The target is a bacterial DUF1937 domain-containing protein, and the sequence used here may be just one domain of it. The binding site centres on a strand bearing a tryptophan and a tyrosine, together with nearby helical and loop residues.

Target sequence: MIYLASPYSHADPEIREKRFRNVCIAAARLIRAEHVVFSPIAHGHPIAEHGLPSDWQYWERHDREQLKRCDEVVVLMLDGWRESVGVQAEIRIAGELGKPVWYVAPDWSPTLATVATEGKC

The binder is a nanobody (VHH), with this starting sequence: EVQLVESGGGLVQPGGSLTLSCAASGFTFSDYLMAWYRQAPGKKRELVAFILPDGFTQYMDSVKGRFTISRDNAKNSVYLQMNSLRAEDTAVYYCAAQELYFLYRSWGQGTLVTVSS

Here is the predicted structure of the unmutated complex.
């Protein structure tokens, strides 16, 4: 199961919506490649529109519990990912839990191999 | 064919320094995230540091301030400068290349670093 980490929080709501759409596209690629995927942003963005804050500090406990249940993390490197408090926290948590982390460009695609495949040849 | 060849491992005293090198071939080096991993006996392989094509770097907490990753895109090489070495840094160090457009990672053969008195 993949935890799909991506930046979200921004003062401009149009940027938050774009980040939501872009992560949904990335999640769809992973699902088409037969991965089981959790995106905290794809999950939390529509829910937060019903009167919840959208910041990492509010969502941290929820997202940490989901990350614990994932086998690996994929970081979608949308603009702002380096400065994202949430993405950097998720990378740190993955390291503490001993979970693999992958970094992908926004226009990446899955190969024939699964995300969990690491070549040792 | 992707090839990663590590060098520069060896025996060093605590507090000493060592520079690891990784020569890469068989791919467009400038399109790849380059990384150093390490594996101590009986432990899982862990990320030490990585460097993106544009020079952005990130380090595991236990090596921050002691290790420096760098890359030379003209020479298709990545380096790990290790300073203030400790016994817990003893491991086989692996060079890795991750393509940013596909979920694919390639590994070198590894180079042994031993830190002991």

Residues are numbered sequentially along each chain, without an antibody numbering scheme. Every structure and every effect on binding described here comes from computational prediction, and none has been measured.

In the starting design, the binder's CDR3 lies along the target strand that carries Trp102 and Tyr103, forming hydrogen bonds to the backbone in and beside it. Binder residues Leu33 and Phe50 also rest against target Tyr103, while CDR2 reaches target Met77, Trp81, Arg82 and Gln88. Each design below makes one mutation in the binder and is compared with the current lead, initially the starting design.

What does Gln98→Val do, given that this CDR3 glutamine lies against target Trp102 and hydrogen bonds to the backbone of target Tyr103? It is predicted to diminish binding sharply, and the variant cannot be placed reliably on the target. Valine is shorter and its side chain cannot form hydrogen bonds, so the likely cost is a polar link that aligns CDR3 with the strand.

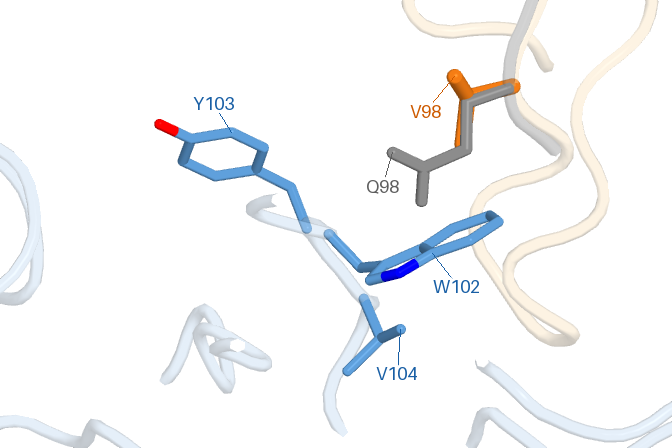
Gln98→Val overlaid on the earlier pose, with the old side chain in gray, the new one in orange, and target Trp102, Tyr103 and Val104 in blue. These views use one predicted model apiece and draw its polar contacts as dashes; the description keeps to bonds found in a majority of the models.

Further along CDR3, Phe102 contacts Thr111 in a target loop; how does Phe102→Arg fare? This design outperforms the start in silico and becomes the current lead. The arginine has no lasting contact with the target, so no new interaction explains the gain. One possibility is that this position is largely exposed to water, which would suit a charged side chain better than a hydrophobic ring.

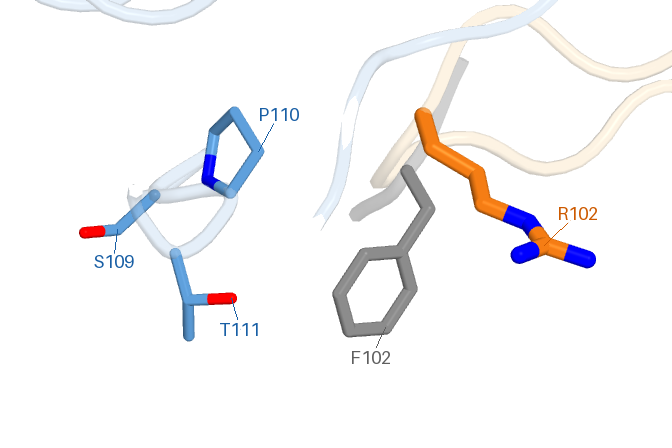
Phe102→Arg, shown with target Ser109, Pro110 and Thr111.

The binder's Tyr104, also in CDR3, only grazes target Trp102; what follows from Tyr104→Val? The design ranks far lower than the current lead. Valine grazes the same tryptophan, but the binder shifts on the target. The direct contacts do not account for so large a drop, and the tyrosine ring may instead support the shape of CDR3.

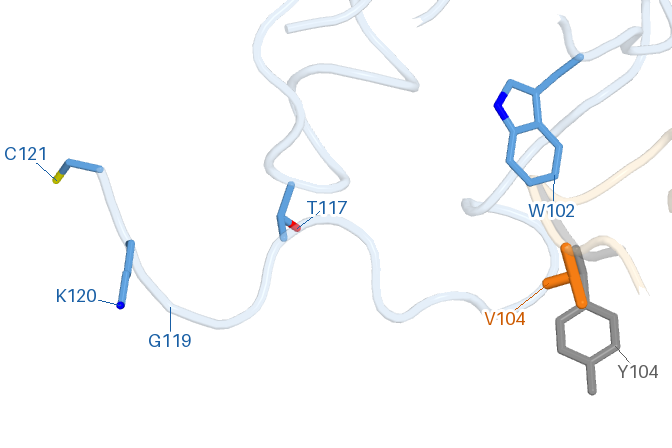
Tyr104→Val, shown with target Trp102, Thr117, Gly119, Lys120 and Cys121.

What is the effect of Glu99→Asp, which shortens an acidic CDR3 residue in marginal contact with target Tyr103? It is predicted to boost binding, and Asp99 joins Arg102 in the current lead. The aspartate's own contact stays marginal, but its neighbours adjust. Binder Gln98 and Leu100 now press against target Tyr103, with the leucine leaving target Met77, and binder Tyr101 gains a backbone-to-backbone hydrogen bond with target Ser109. The shorter side chain probably lets the loop settle more closely along the target while keeping its charge.

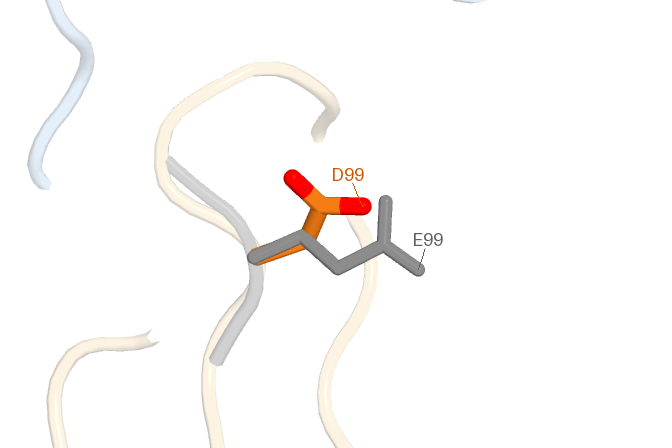
Glu99→Asp, with no target residue near enough to be drawn.

In the current lead, CDR3's Leu103 nestles among target Val74, Trp102 and Trp108; how does Leu103→Thr compare? It underperforms by a wide margin in silico. Threonine keeps only Trp102 of those three partners, although binder Leu100 regains target Met77. A small, partly polar side chain seems unable to fill the hydrophobic patch that leucine spans.

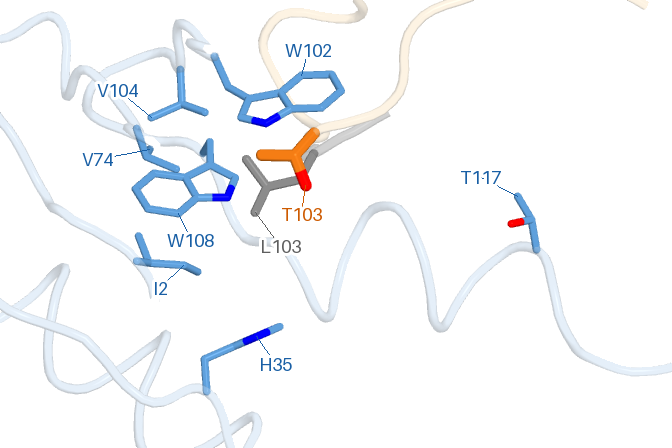
Leu103→Thr among target residues including Val74, Trp102, Val104 and Trp108.

CDR3's Leu100 rests on target Tyr103, and its backbone hydrogen bonds to that of target Ala105; what happens with Leu100→Tyr? Predicted binding is greatly diminished, and no dependable arrangement of the complex emerges. With the two backbones held so close, there may be too little room for a longer, rigid aromatic side chain.

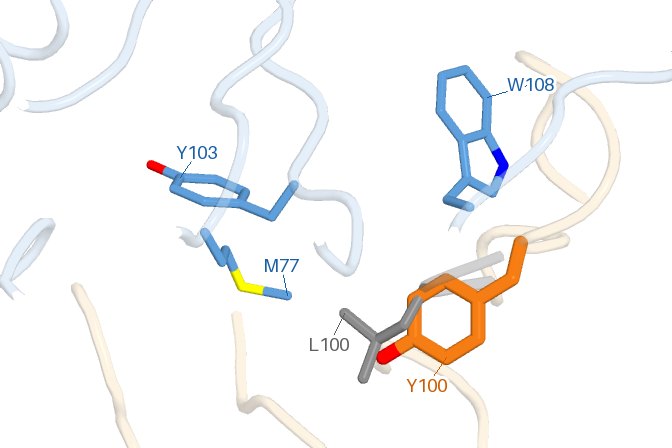
Leu100→Tyr, shown with target Met77, Tyr103 and Trp108.

How does the binder respond to Asp99→Lys, a charge reversal at the CDR3 position that just brushes target Tyr103? The design ranks far lower, and its position on the target is uncertain. Of the three residues seen here, the short acid does best and the long base worst. This suggests that charge and length matter to the loop's conformation, even with little direct contact.

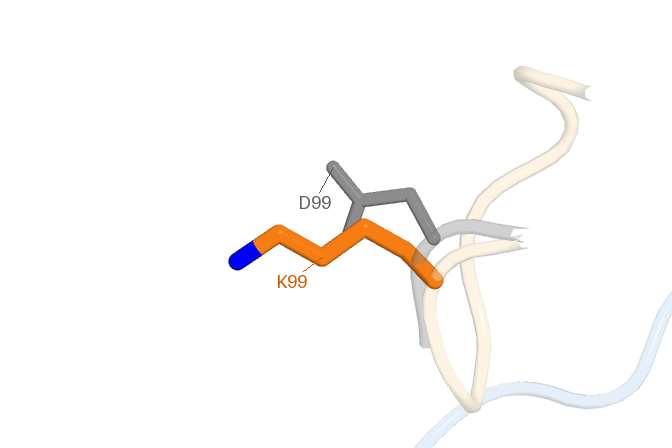
Asp99→Lys superimposed on the earlier pose, with no target residue close enough to show.

In CDR2, Leu52 sits against target Met77 and Trp81; what comes of Leu52→Asn? It underperforms heavily in silico, yielding no trustworthy binding geometry. Asparagine is close to leucine in size but polar. Placing its amide against methionine and tryptophan would probably cost hydrogen bonds to water while offering little hydrophobic packing in return.

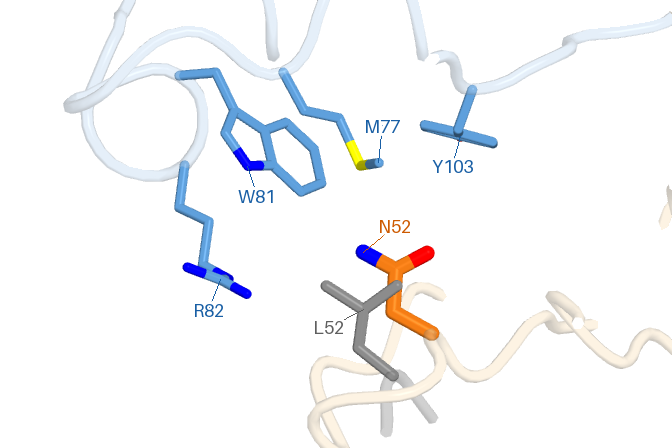
Leu52→Asn, shown with target Met77, Trp81, Arg82 and Tyr103.

Nearby in CDR2, Phe56 lies across the target's helical residues Trp81 and Arg82; where does Phe56→Ala rank? It ranks lower than the current lead. Alanine hardly reaches Arg82, and although binder Phe50 now meets Trp81, binder Asp54 loses its salt bridge to Arg82. In CDR3, Leu100 parts from target Tyr103 and Tyr101 loses its backbone bond to target Ser109. The ring appears both to cover the helical patch and to steady the wider interface.

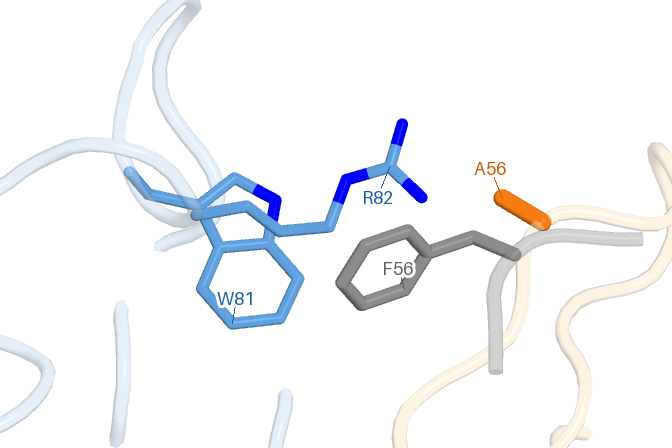
Phe56→Ala beside target Trp81 and Arg82.

What about Leu100→Thr, which puts a smaller side chain in place of the CDR3 leucine that contacts target Tyr103 and pairs with the backbone of target Ala105? This mutation is predicted to diminish binding severely, leaving no reliable model of the contacts. Threonine offers less hydrophobic surface and branches next to the backbone, either of which could disturb this closely fitted stretch.

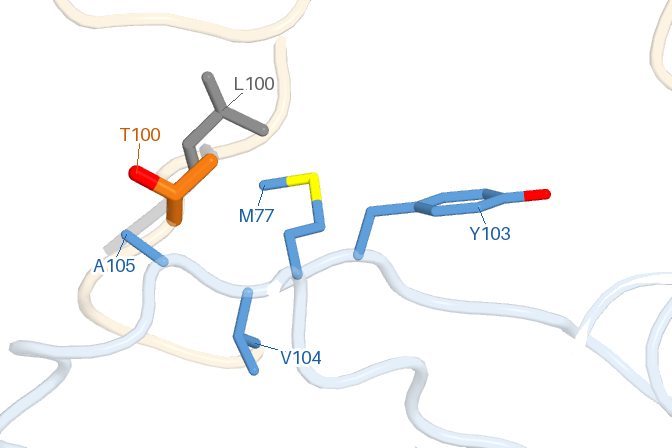
Leu100→Thr, shown with target Met77, Tyr103, Val104 and Ala105.

In the current lead's model, Gln58 of CDR2 only skims target Gln88 and Ile91; what does Gln58→Asn change? The design ranks about level with the lead, which keeps its glutamine. The shorter amide makes no persistent contact with the target, suggesting that the glutamine's light touch on this helix contributes little.

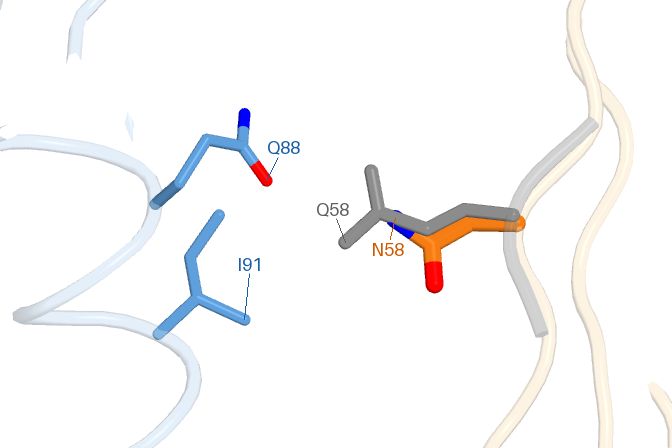
Gln58→Asn, shown with target Gln88 and Ile91.

CDR3's Gln98 now contacts both target Trp102 and Tyr103 while hydrogen bonding to the latter's backbone; how does Gln98→Tyr perform? It falls far below the current lead in silico, with no well-defined placement on the target. Tyrosine can form hydrogen bonds, but its bulky ring would hold the polar group in a different place. Taken with the valine result, this points to a need for glutamine's slim shape and terminal amide.

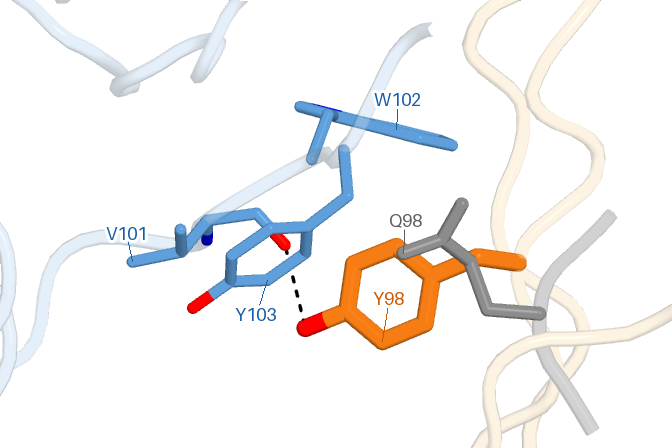
Gln98→Tyr, shown with target Val101, Trp102 and Tyr103.

What results from Phe56→Tyr, which adds a hydroxyl to the CDR2 ring lying on target Trp81 and Arg82? It is predicted to boost binding, so the current lead now carries Tyr56 along with Asp99 and Arg102. Tyrosine keeps both partners, and no new hydrogen bond appears, so the contacts leave the gain unexplained. The hydroxyl may suit the polar surroundings of the arginine while the ring preserves the packing.

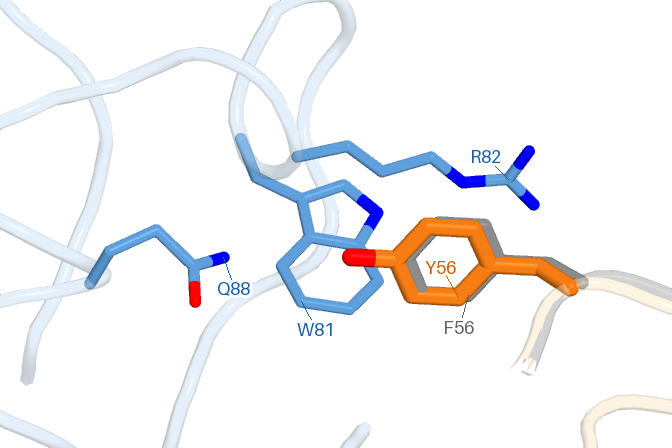
Phe56→Tyr, shown with target Trp81, Arg82 and Gln88.

In this lead, CDR2's Gln58 hydrogen bonds to target Gln88; what does Gln58→Lys bring? The design ranks much lower. The lysine lies against target Asp107 and forms a salt bridge with it, but this is another part of the site, and the binder sits in a different pose. Since asparagine is tolerated here without a steady contact, the longer, positively charged side chain is a likelier cause than the lost hydrogen bond.

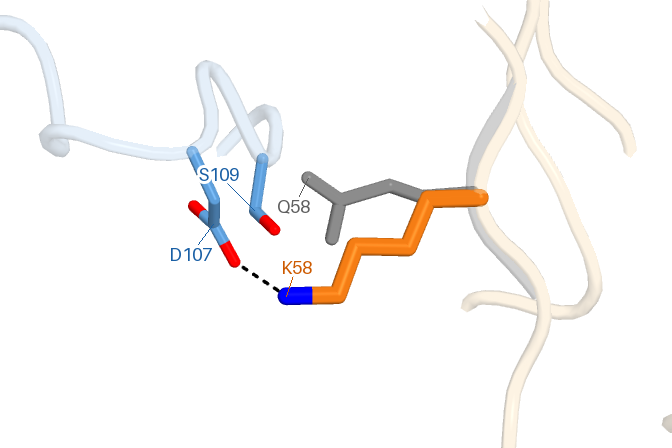
Gln58→Lys with the earlier binder overlaid on the new pose, shown with target Asp107 and Ser109.

How does Leu100→Asp fare, placing a charge where the CDR3 leucine meets target Tyr103 and bonds through its backbone to target Ala105? It strongly underperforms in silico, and the prediction settles on no credible complex. A carboxylate is probably costly to shield from water beside the aromatic ring. With tyrosine and threonine also disfavored, the position seems to need both leucine's size and its nonpolar character.

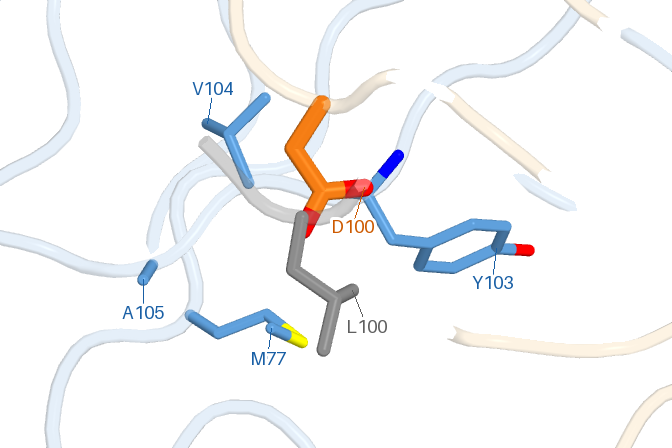
Leu100→Asp overlaid on the earlier pose, with target Met77, Tyr103, Val104 and Ala105.

Tyr56 in CDR2 covers target Trp81 and Arg82; what is the outcome of Tyr56→Glu? The mutation is predicted to diminish binding greatly. Glutamate stays against Arg82 and forms a salt bridge with it, but gives up Trp81. As with alanine, binder Leu100 loses target Tyr103, and binder Tyr101 loses its backbone bond to target Ser109. A charge pair apparently cannot replace an aromatic ring that spans both helical residues.

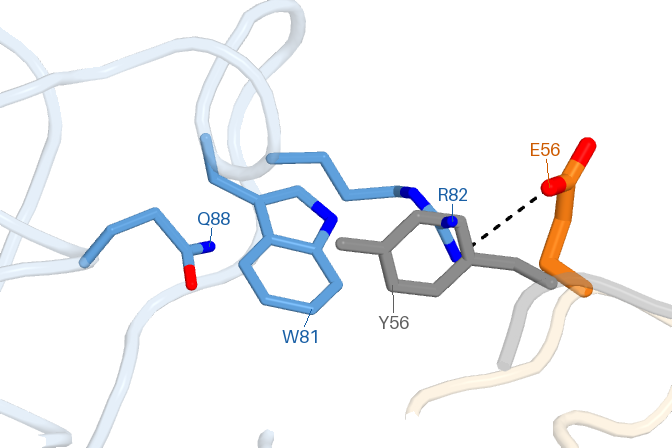
Tyr56→Glu, shown with target Trp81, Arg82 and Gln88.

CDR3's Tyr101 leans on target Ala105 and Trp108 and shares a backbone hydrogen bond with target Ser109; how does Tyr101→Val compare? It ranks far below the current lead, and its binding mode is unresolved. Valine could in principle make the same backbone bond, so the likely loss is the broad ring that fits against this target loop and helps hold the backbone in position.

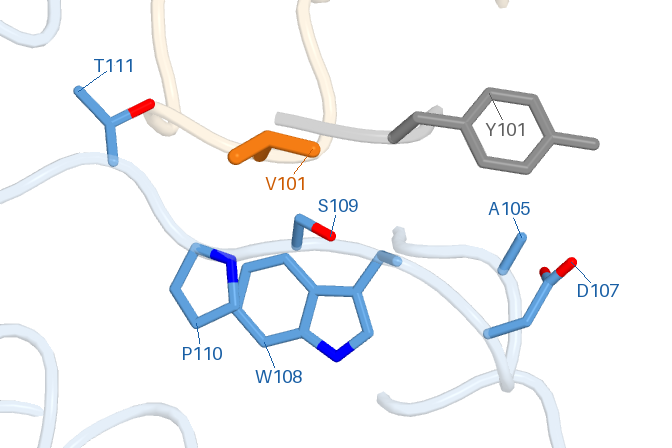
Tyr101→Val superimposed on the earlier pose, with target residues including Ala105, Asp107, Trp108 and Ser109.

In CDR1, Leu33 touches target Tyr103; what does Leu33→Tyr do? The design underperforms by a large margin in silico and has no convincing placement on the target. Binder Phe50, Gln98 and Leu100 already gather around the same target tyrosine, so a larger side chain may overcrowd the group.

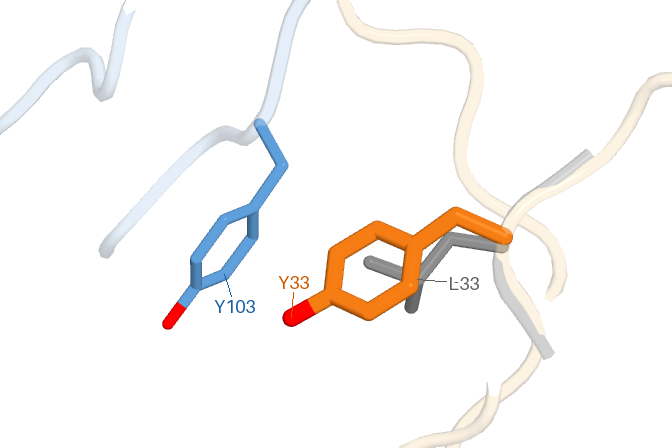
Leu33→Tyr overlaid on the earlier pose, with target Tyr103.

The best design in the series carries Phe56→Tyr/Glu99→Asp/Phe102→Arg. It ranks far higher than the start, and its interface is predicted with moderate confidence.

Final sequence: EVQLVESGGGLVQPGGSLTLSCAASGFTFSDYLMAWYRQAPGKKRELVAFILPDGYTQYMDSVKGRFTISRDNAKNSVYLQMNSLRAEDTAVYYCAAQDLYRLYRSWGQGTLVTVSS

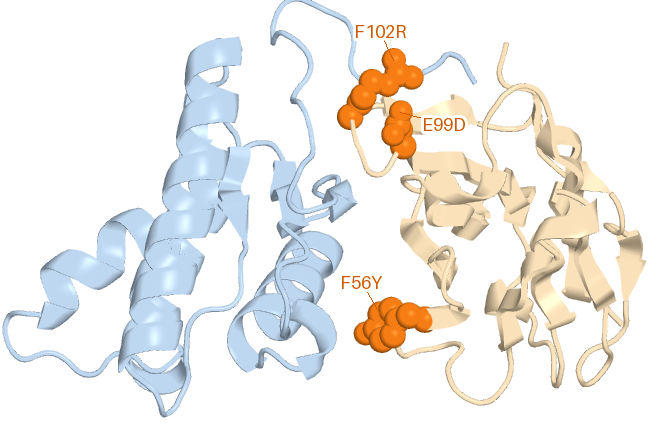
The whole final complex, with the target in pale blue, the binder in pale orange, and the side chains that differ from the start as orange spheres.

Against this target, the predictions favor a CDR3 that follows the central strand and the loop after it, combining backbone hydrogen bonds with closely fitted side chains. Binder Gln98 supplies an amide for the backbone of target Tyr103, Leu100 a medium-sized nonpolar group for that residue's side chain, and Tyr101 a ring for target Ala105 and Trp108. Binder Leu103 spans the hydrophobic patch of target Val74, Trp102 and Trp108. The final model also has binder Arg105 and framework Trp107 engaging target Glu118, and binder Tyr104 against target Gly119, though no mutation isolates these contacts.

Outside CDR3, the predictions favor leucine at binder position 33 against target Tyr103, leucine at 52 against target Met77 and Trp81, and an aromatic ring at 56, preferably tyrosine, across target Trp81 and Arg82. Binder positions with little direct contact matter too: aspartate is preferred at 99, arginine over phenylalanine at 102, tyrosine over valine at 104, and a neutral amide at 58. The changes to avoid, by these predictions, are polar replacements for the leucines at 52, 100 and 103, bulky rings at 33, 98 or 100, valine at 98 or 101, lysine at 58 or 99, and salt bridges gained at the expense of aromatic packing or the overall pose.